# Nanobody substitutions against a DUF3850 protein

The target is a DUF3850 domain-containing protein from Rosenbergiella.

Target sequence: MAVIHELKINPEYFVEVKDGRKKAELRKADREFLRGDYLLLREWNGYRFDRQLPVKVTHILPVRDFIPGGDDWVIMSFRMVTLDDISEIISAKVNDAGESL

Starting nanobody, numbered sequentially along its chain: QVKLEESGGGLVQAGGSLRLSCAASERFDILYALAWFRQAPGAEREFVAVIGWGSGSAYYADSVKGRFTISRDNAKVTVYLQMNNLKREDTAVYFCAVENLFTSRLNRYEPDYWGQGTQVTVSS

The predicted pose of the binder on its target:
């Protein structure tokens, strides 16, 4: 099952993702990132969060394979979330809600 | 800060219809879904229906499928629940709720905001 990861992002990079020019993120893998997971990019301006943008991870490149000192780093390629992705997420939540009774 | 205000509840005979409305104080984007839950006396709150604000995709609990229809009006920032062929078992307080679909709590219904509820009573 896909997982959602909340990640802070600077306003200037947020705009590049929103406009479709930036399609990858370099991050320390302080958790397990997997292909098919979602990133909720939260615009952080230094004192509060503003906008949010979901993207879906399409590929993960371990940095250690190419650069000394990159043991904990990954490059995540991603795409914009689609309406089908949204429908899939809602469907998963509905199945959980049915179990609570 | 989001306020949800339900209306349209009341007393209706079995087999009748009601339409609930839930007006929101703020606009939503693709990240959000709005849902109806209900709670009968002495029971746990249960899921009824959900609609994705951006996608318009709707999903229903098995107990109401075919009888209830959820819809939205983007301009009025309002969600509706059309309830047809009502049964005594549908008697409950109905709550509107909104959830950000992309929170880290994917496997649990933990809506960010809830309405106050509106009573629906179905008489025999």
């Amino acid at each position: 099952m896909a997982v959602i990861h909340e990640l802070k992002i600077n306003p200037e990079y947020f705009v590049e993702v929103k406009d479709g020019r930036k399609k990858a993120e370099l991050r320390k893998a302080d958790r397990e990132f997997l292909r098919g997971d979602y990133l909720l990019l939260r615009e952080w301006n230094g004192y509060r969060f503003d906008r949010q943008l979901p993207v879906k991870v399409t590929h993960i490149l371990p940095v250690r394979d190419f650069i000394p000192g990159g043991d904990d780093w990954v490059i995540m390629s991603f795409r914009m979330v689609t309406l089908d992705d949204i429908s899939e997420i809602i469907s998963a939540k509905v199945n959980d809600a049915g179990e609570s009774l | 800060q989001v306020k949800l205000e339900e209306s349209g509840g009341g007393l209706v005979q079995a087999g009748g219809s009601l339409r609930l409305s839930c007006a929101a104080s703020e606009r939503f984007d693709i990240l959000y879904a709005l849902a109806w839950f209900r709670q009968a006396p002495g029971a746990e709150r249960e899921f009824v229906a959900v609609i994705g604000w951006g996608s318009g995709s709707a999903y229903y609990a098995d107990s109401v499928k075919g009888r209830f229809t959820i819809s939205r009006d983007n301009a009025k920032v309002t969600v509706y629940l059309q309830m047809n062929n009502l049964k005594r078992e549908d008697t409950a307080v109905y709550f509107c709720a909104v959830e950000n679909l992309f929170t880290s709590r994917l496997n649990r219904y933990e809506p960010d905001y809830w309405g106050q509820g509106t009573q629906v009573t179905v008489s025999s």

All structures and binding changes here are a model's predictions, not measurements.

## CDR3 and its surroundings

Trial 1 makes E99D+L101E in the nanobody. E99 forms a salt bridge with target K93, while L101 packs against target I90 and K93. The model predicts greatly impaired binding, and the starting sequence remains the working design. No reliable pose emerges. Glutamate probably puts a charge against a nonpolar surface, and the shorter aspartate may struggle to reach the lysine.

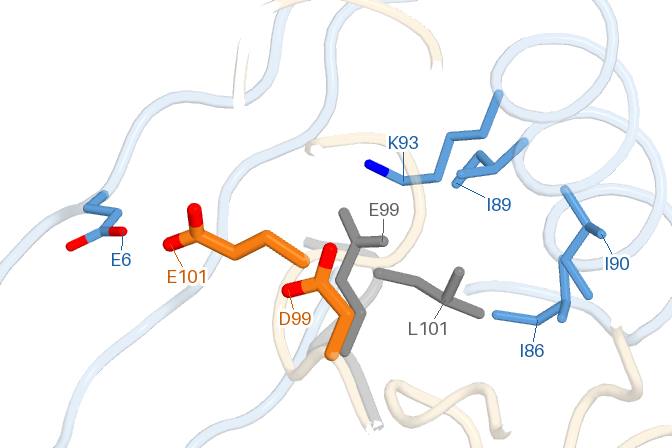
E99D+L101E overlaid on the earlier pose near target I86, I90 and K93, with old side chains gray, new ones orange and target residues blue. Throughout, dashed lines are the polar contacts of just the one model drawn; the text follows the consensus of the predictions, so the two can differ.

Trial 2 combines N100D+L101F. N100 only grazes target Q52, next to the leucine that rests on target I90 and K93. In the computation, the pair appears to compromise binding severely and is discarded. Without a dependable pose, a poorly fitting ring and an unwelcome charge are both possible causes.

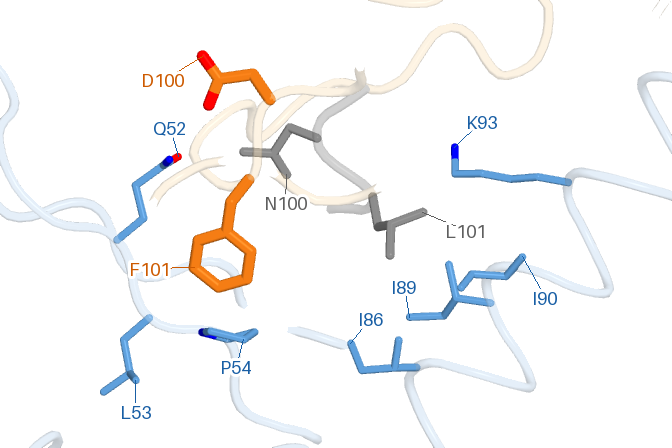
N100D+L101F overlaid on the earlier pose near target Q52, I90 and K93.

Trial 3 introduces Y32Q+T103P. Y32, in CDR1, has no consistent target contact, and T103 brushes target I4 and E6. The variant's predicted binding underperforms the working design, which stays. The model cannot place it confidently. So little contact is at stake that the cause may be indirect, perhaps proline constraining CDR3.

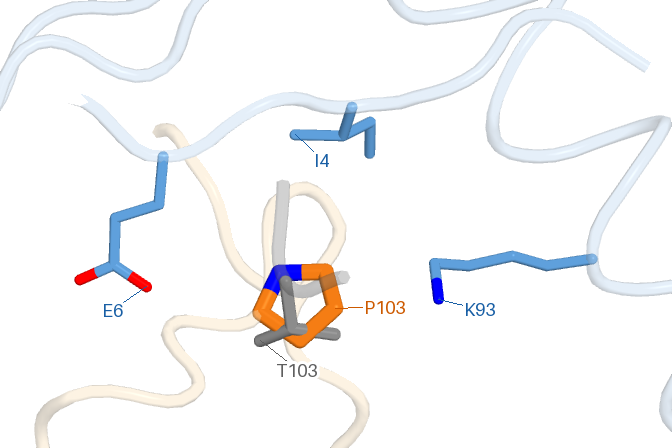
T103P beside target I4, E6 and K93.

Trial 4 tests F102L+N107H. F102 sits in a hydrophobic patch formed by target I4, Y38, L40, P54, V81, I86 and I89, whereas N107 lightly touches target D96. The model predicts impaired binding, so neither is kept. The pose becomes uncertain. Leucine probably fills the broad patch less fully than an aromatic ring, although the histidine could also contribute.

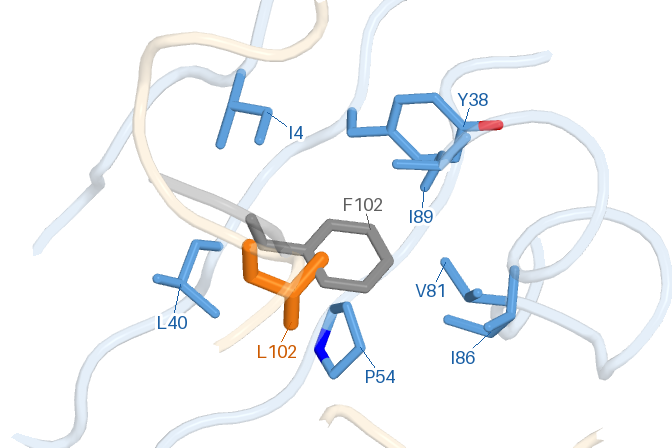
F102L among target I4, Y38, L40, P54, V81, I86 and I89.

## Where CDR1 and CDR2 join CDR3

Trial 5 makes L31M+Y109I. L31 lies against target Q52 and P54, and Y109 against target K93. The pair appears to boost predicted binding greatly and enters the working design. Both new residues keep the same partners. Elsewhere, L101 gains contact with target I86 and the R108 backbone hydrogen-bonds to target K93, while E99 stops packing on that lysine but retains its salt bridge. Flexible methionine and smaller isoleucine may let the loops settle better, though their contributions cannot be separated.

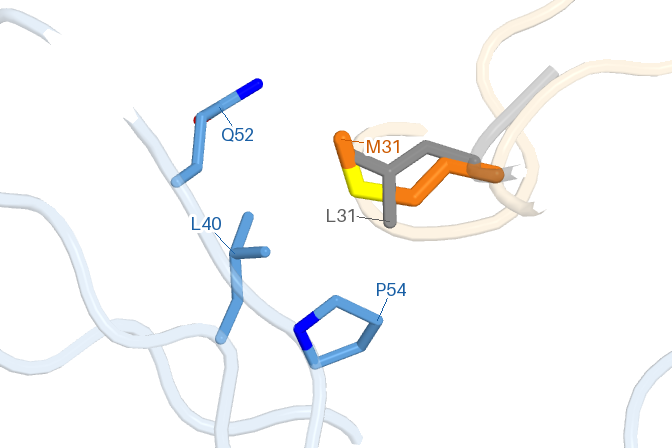
L31M beside target L40, Q52 and P54.

Trial 6 pairs L101Y+R105I. L101 now packs on target I86, I90 and K93, and the R105 backbone hydrogen-bonds to that lysine. The variant's modelled binding falls far short of the working design, and it is dropped. No trustworthy pose results. Tyrosine may fit the leucine's site poorly, and the branched isoleucine could alter the loop's shape.

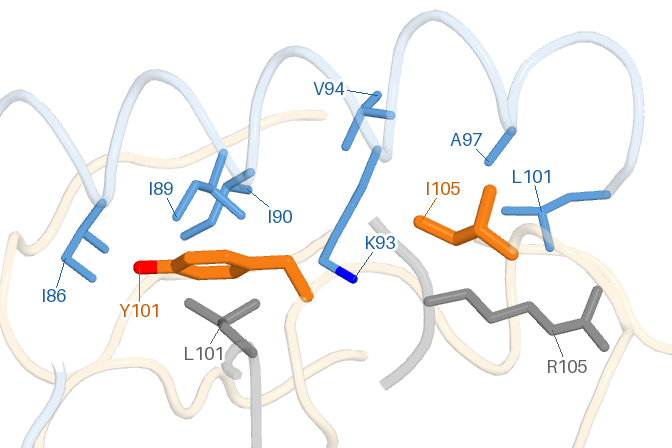
L101Y+R105I overlaid on the earlier pose near target I86, I90, K93 and V94.

Trial 7 turns to CDR2 with G54L+S55G. G54 skims target L83, and S55 rests on target I86. The model predicts improved binding, and both substitutions are carried forward. L54 and G55 only graze target L83, but I30 gains packing on target V81 and T82, and S57 now bonds to target S87 through its backbone. R105 loses its bond to target K93, and L106 its contact with target A2. Shifting the glycine may reshape CDR2 so that nearby CDR1 sits closer to the target.

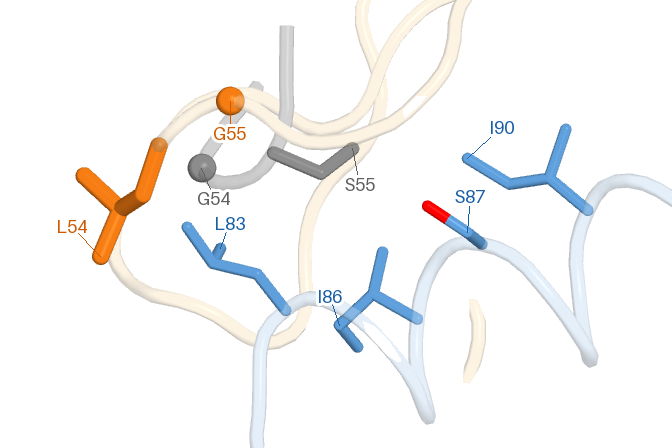
G54L+S55G near target L83, I86, S87 and I90.

Trial 8 introduces G56H+R108S. G56 lightly touches target L83 and S87, while R108 packs on target A97. In the computation, the pair appears to compromise binding and is set aside. Neither new residue holds a steady contact. S57 returns to side-chain bonding with target S87, and L106 loses a backbone bond to target K93. Serine probably lacks arginine's reach, and histidine may restrict the CDR2 turn.

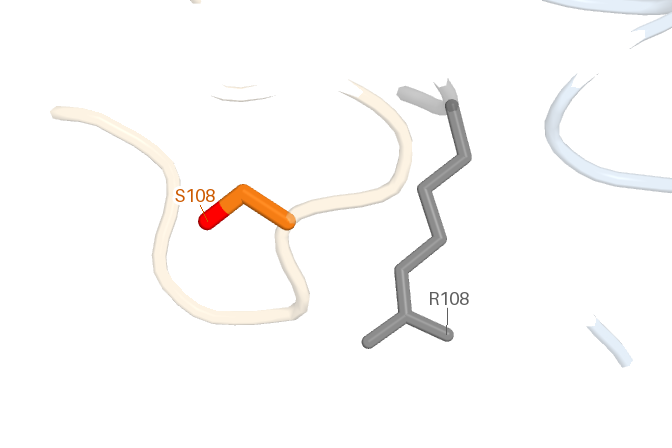
R108S, with the earlier nanobody overlaid on the new pose and no target residue near enough to draw.

## The hydrophobic center

Trial 9 combines L101S+F102L. L101 covers target I86, I90 and K93, and F102 occupies the adjoining patch around target L40 and V81. The variant's predicted binding is far below that of the working design, which is retained. The model finds no convincing pose. Shrinking both side chains, and making one polar, probably removes much of the buried nonpolar surface.

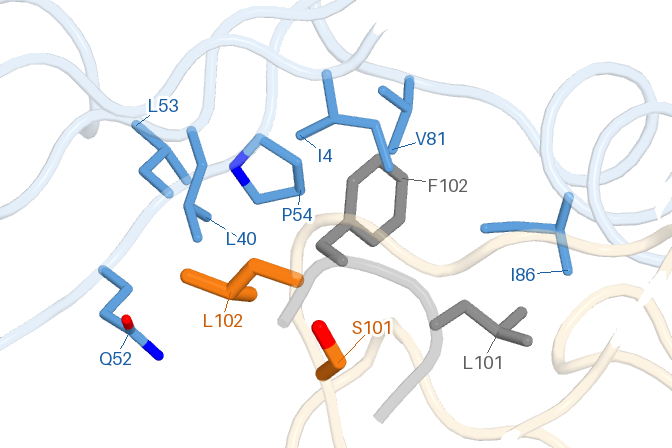
L101S+F102L overlaid on the earlier pose near target I4, L40, P54 and I86.

Trial 10 makes Y59V+L101F. Y59 hydrogen-bonds to the backbone of target S87 and lies along target S87, I90, S91 and V94, while L101 touches target I86, I90 and K93. The model predicts greatly impaired binding, and the pair is rejected. V59 keeps only target S91 and V94, and F101 loses target I86. The F101 and R105 backbones gain bonds to target K93, but the E99 salt bridge and an S104 hydrogen bond to it disappear, as does I30's contact with target T82. Valine lacks tyrosine's length and hydroxyl, and the new ring may disturb the arrangement around the lysine.

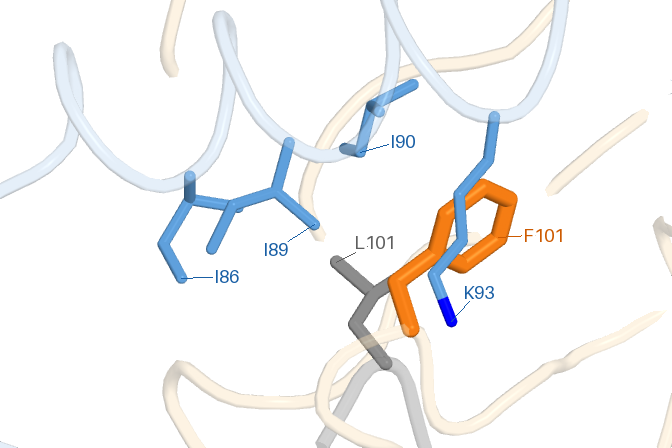
L101F beside target I86, I89, I90 and K93.

Trial 11 tests N100G+L101E. N100 brushes target Q52, and L101 again starts against target I86, I90 and K93. In the computation, binding appears severely compromised, leaving the working design unchanged. The pose is unresolved. As in trial 1, a carboxylate probably suits the isoleucines poorly despite the nearby lysine, and glycine may also loosen the loop.

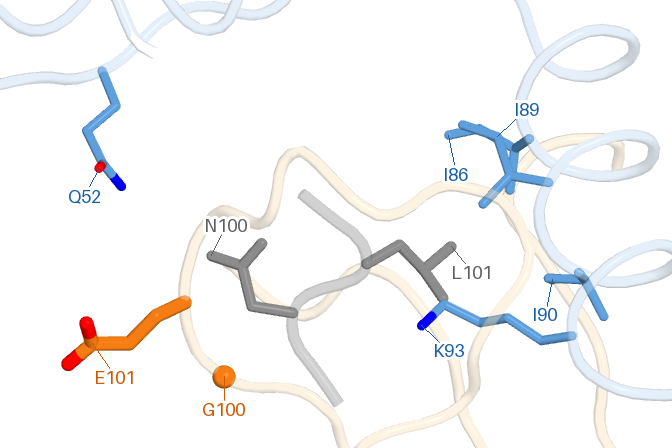
N100G+L101E overlaid on the earlier pose near target Q52, I86, I90 and K93.

## Loops along the target helix

Trial 12 introduces L34I+L106S. L34 makes no steady target contact, and L106 bonds to target K93 through its backbone. The variant's predicted binding outperforms the working design, which takes on both substitutions. I34 stays off the interface, S106 preserves the bond, and R108 regains a backbone bond to target K93. A small polar residue may suit position 106, where the backbone makes the contact, but I34 could also help from within the fold.

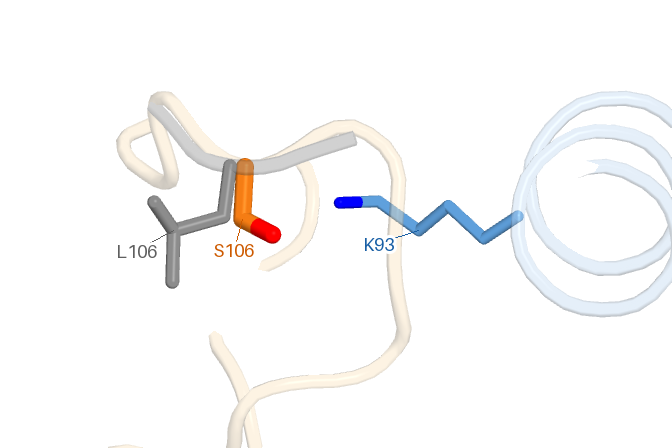
L106S beside target K93.

Trial 13 pairs G55D+S104G. G55 skims target L83, and S104 hydrogen-bonds to target K93. The model predicts greatly impaired binding, so neither is adopted. D55 presses against target L83 and I86, G104 has no steady contact, and both S57's backbone bond and Y59's packing on target S87 are lost. The likely costs are a charge against nonpolar side chains and the missing serine hydroxyl.

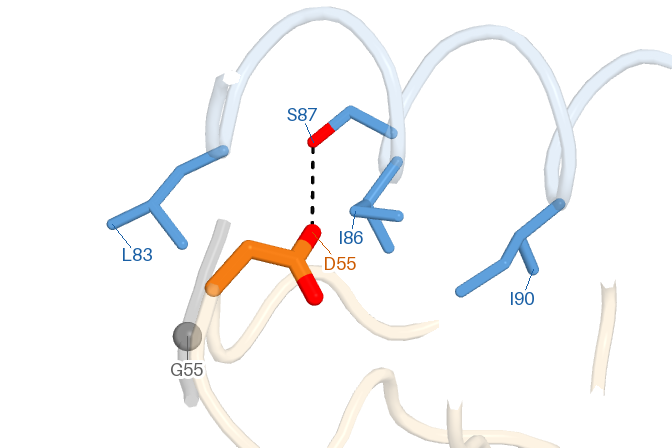
G55D near target L83, I86, S87 and I90.

Trial 14 makes I30G+N107L. I30 nestles against target V81, T82, L83 and I86, and N107 packs on target D96. In the computation, the pair appears to compromise binding and is not kept. G30 merely grazes target I86, L107 moves to target M1, and S104 loses its bond to target K93. Removing the isoleucine probably uncovers a hydrophobic surface, and leucine cannot match asparagine's polarity beside an aspartate.

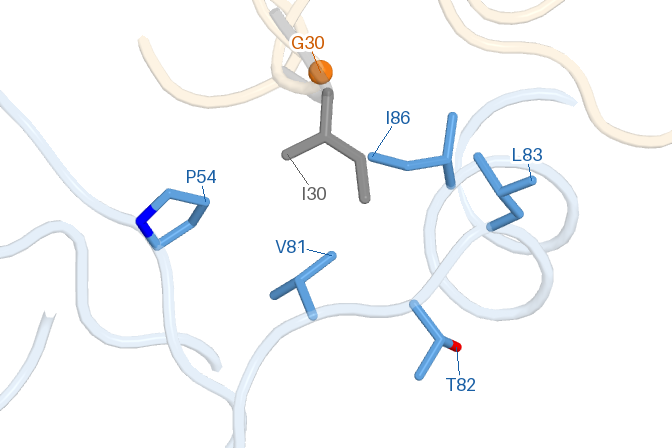
I30G near target V81, T82, L83 and I86.

Trial 15 tries L54F+S106P. L54 lightly touches target L83, and the S106 backbone bonds to target K93. The variant's modelled binding underperforms the working design, which stands. F54 still only brushes target L83, while P106 loses the bond and packs on target M1. R105 gains a backbone bond to target K93, and I109 reaches target V94. Proline may bend the loop unfavorably, but these mixed changes leave the cause unclear.

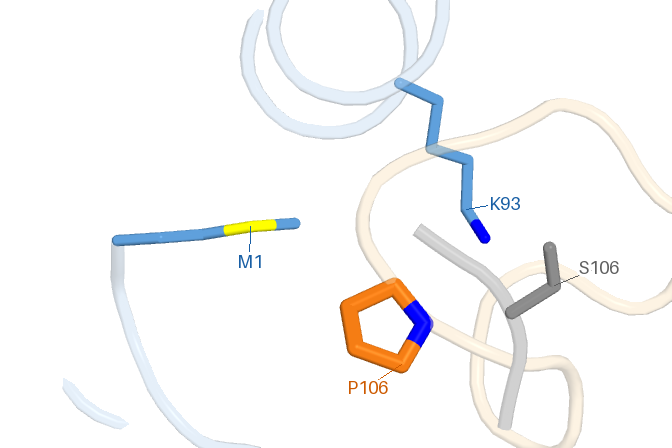
S106P near target M1 and K93.

Trial 16 combines G56L+L101F. G56 grazes target L83 and S87, and L101 now fits against target I86, I89, I90 and K93. The model predicts greatly impaired binding, and the pair is discarded. No reliable pose remains. Phenylalanine at 101 accompanies a large loss with each partner tried, suggesting a shape mismatch, though replacing G56 may add to it.

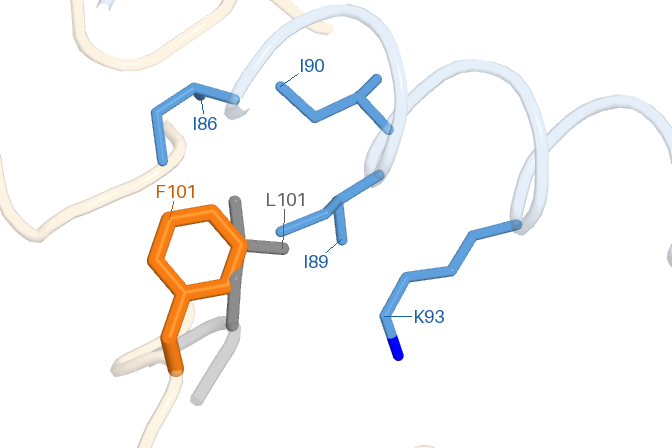
L101F overlaid on the earlier pose near target I86, I89, I90 and K93.

## The whole interface

The best design comes from trial 12 and carries L31M+L34I+G54L+S55G+L106S+Y109I. It has a confidently modelled interface and is predicted to bind far better than the starting nanobody.

Final sequence: QVKLEESGGGLVQAGGSLRLSCAASERFDIMYAIAWFRQAPGAEREFVAVIGWLGGSAYYADSVKGRFTISRDNAKVTVYLQMNNLKREDTAVYFCAVENLFTSRSNRIEPDYWGQGTQVTVSS

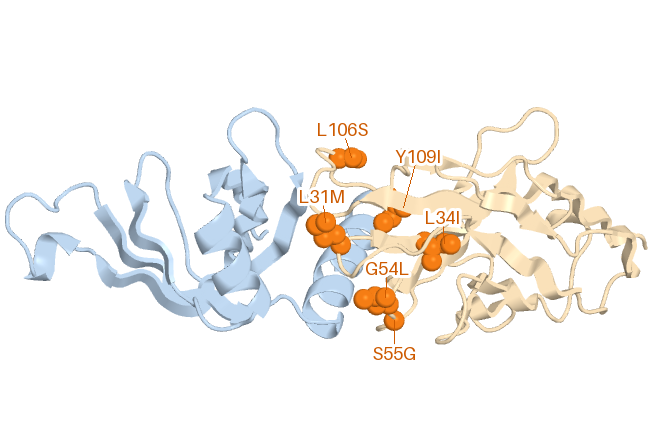
The final complex, with the target pale blue, the nanobody pale orange and the changed side chains as orange spheres.

The predictions favor a hydrophobic center: leucine at nanobody position 101 against target I86, I89, I90 and K93, and phenylalanine at 102 in the patch between the target's strands and helix. Nanobody I30 extends this nonpolar cover, while Y59 supplies a long aromatic side chain and a hydrogen bond along the helix. Target K93 is the polar focus, met by the nanobody's acidic E99, the S104 hydroxyl and the backbones of S106 and R108.

The predicted gains come from around this center, with methionine at 31, isoleucine at 34 and 109, leucine and glycine at 54 and 55, and serine at 106. Because every substitution comes paired, individual preferences remain inferences. The predictions argue against charged, small polar or aromatic residues at 101, smaller side chains at 30, 59 or 102, an acid at 55, bulk at 56, and proline at 103 or 106.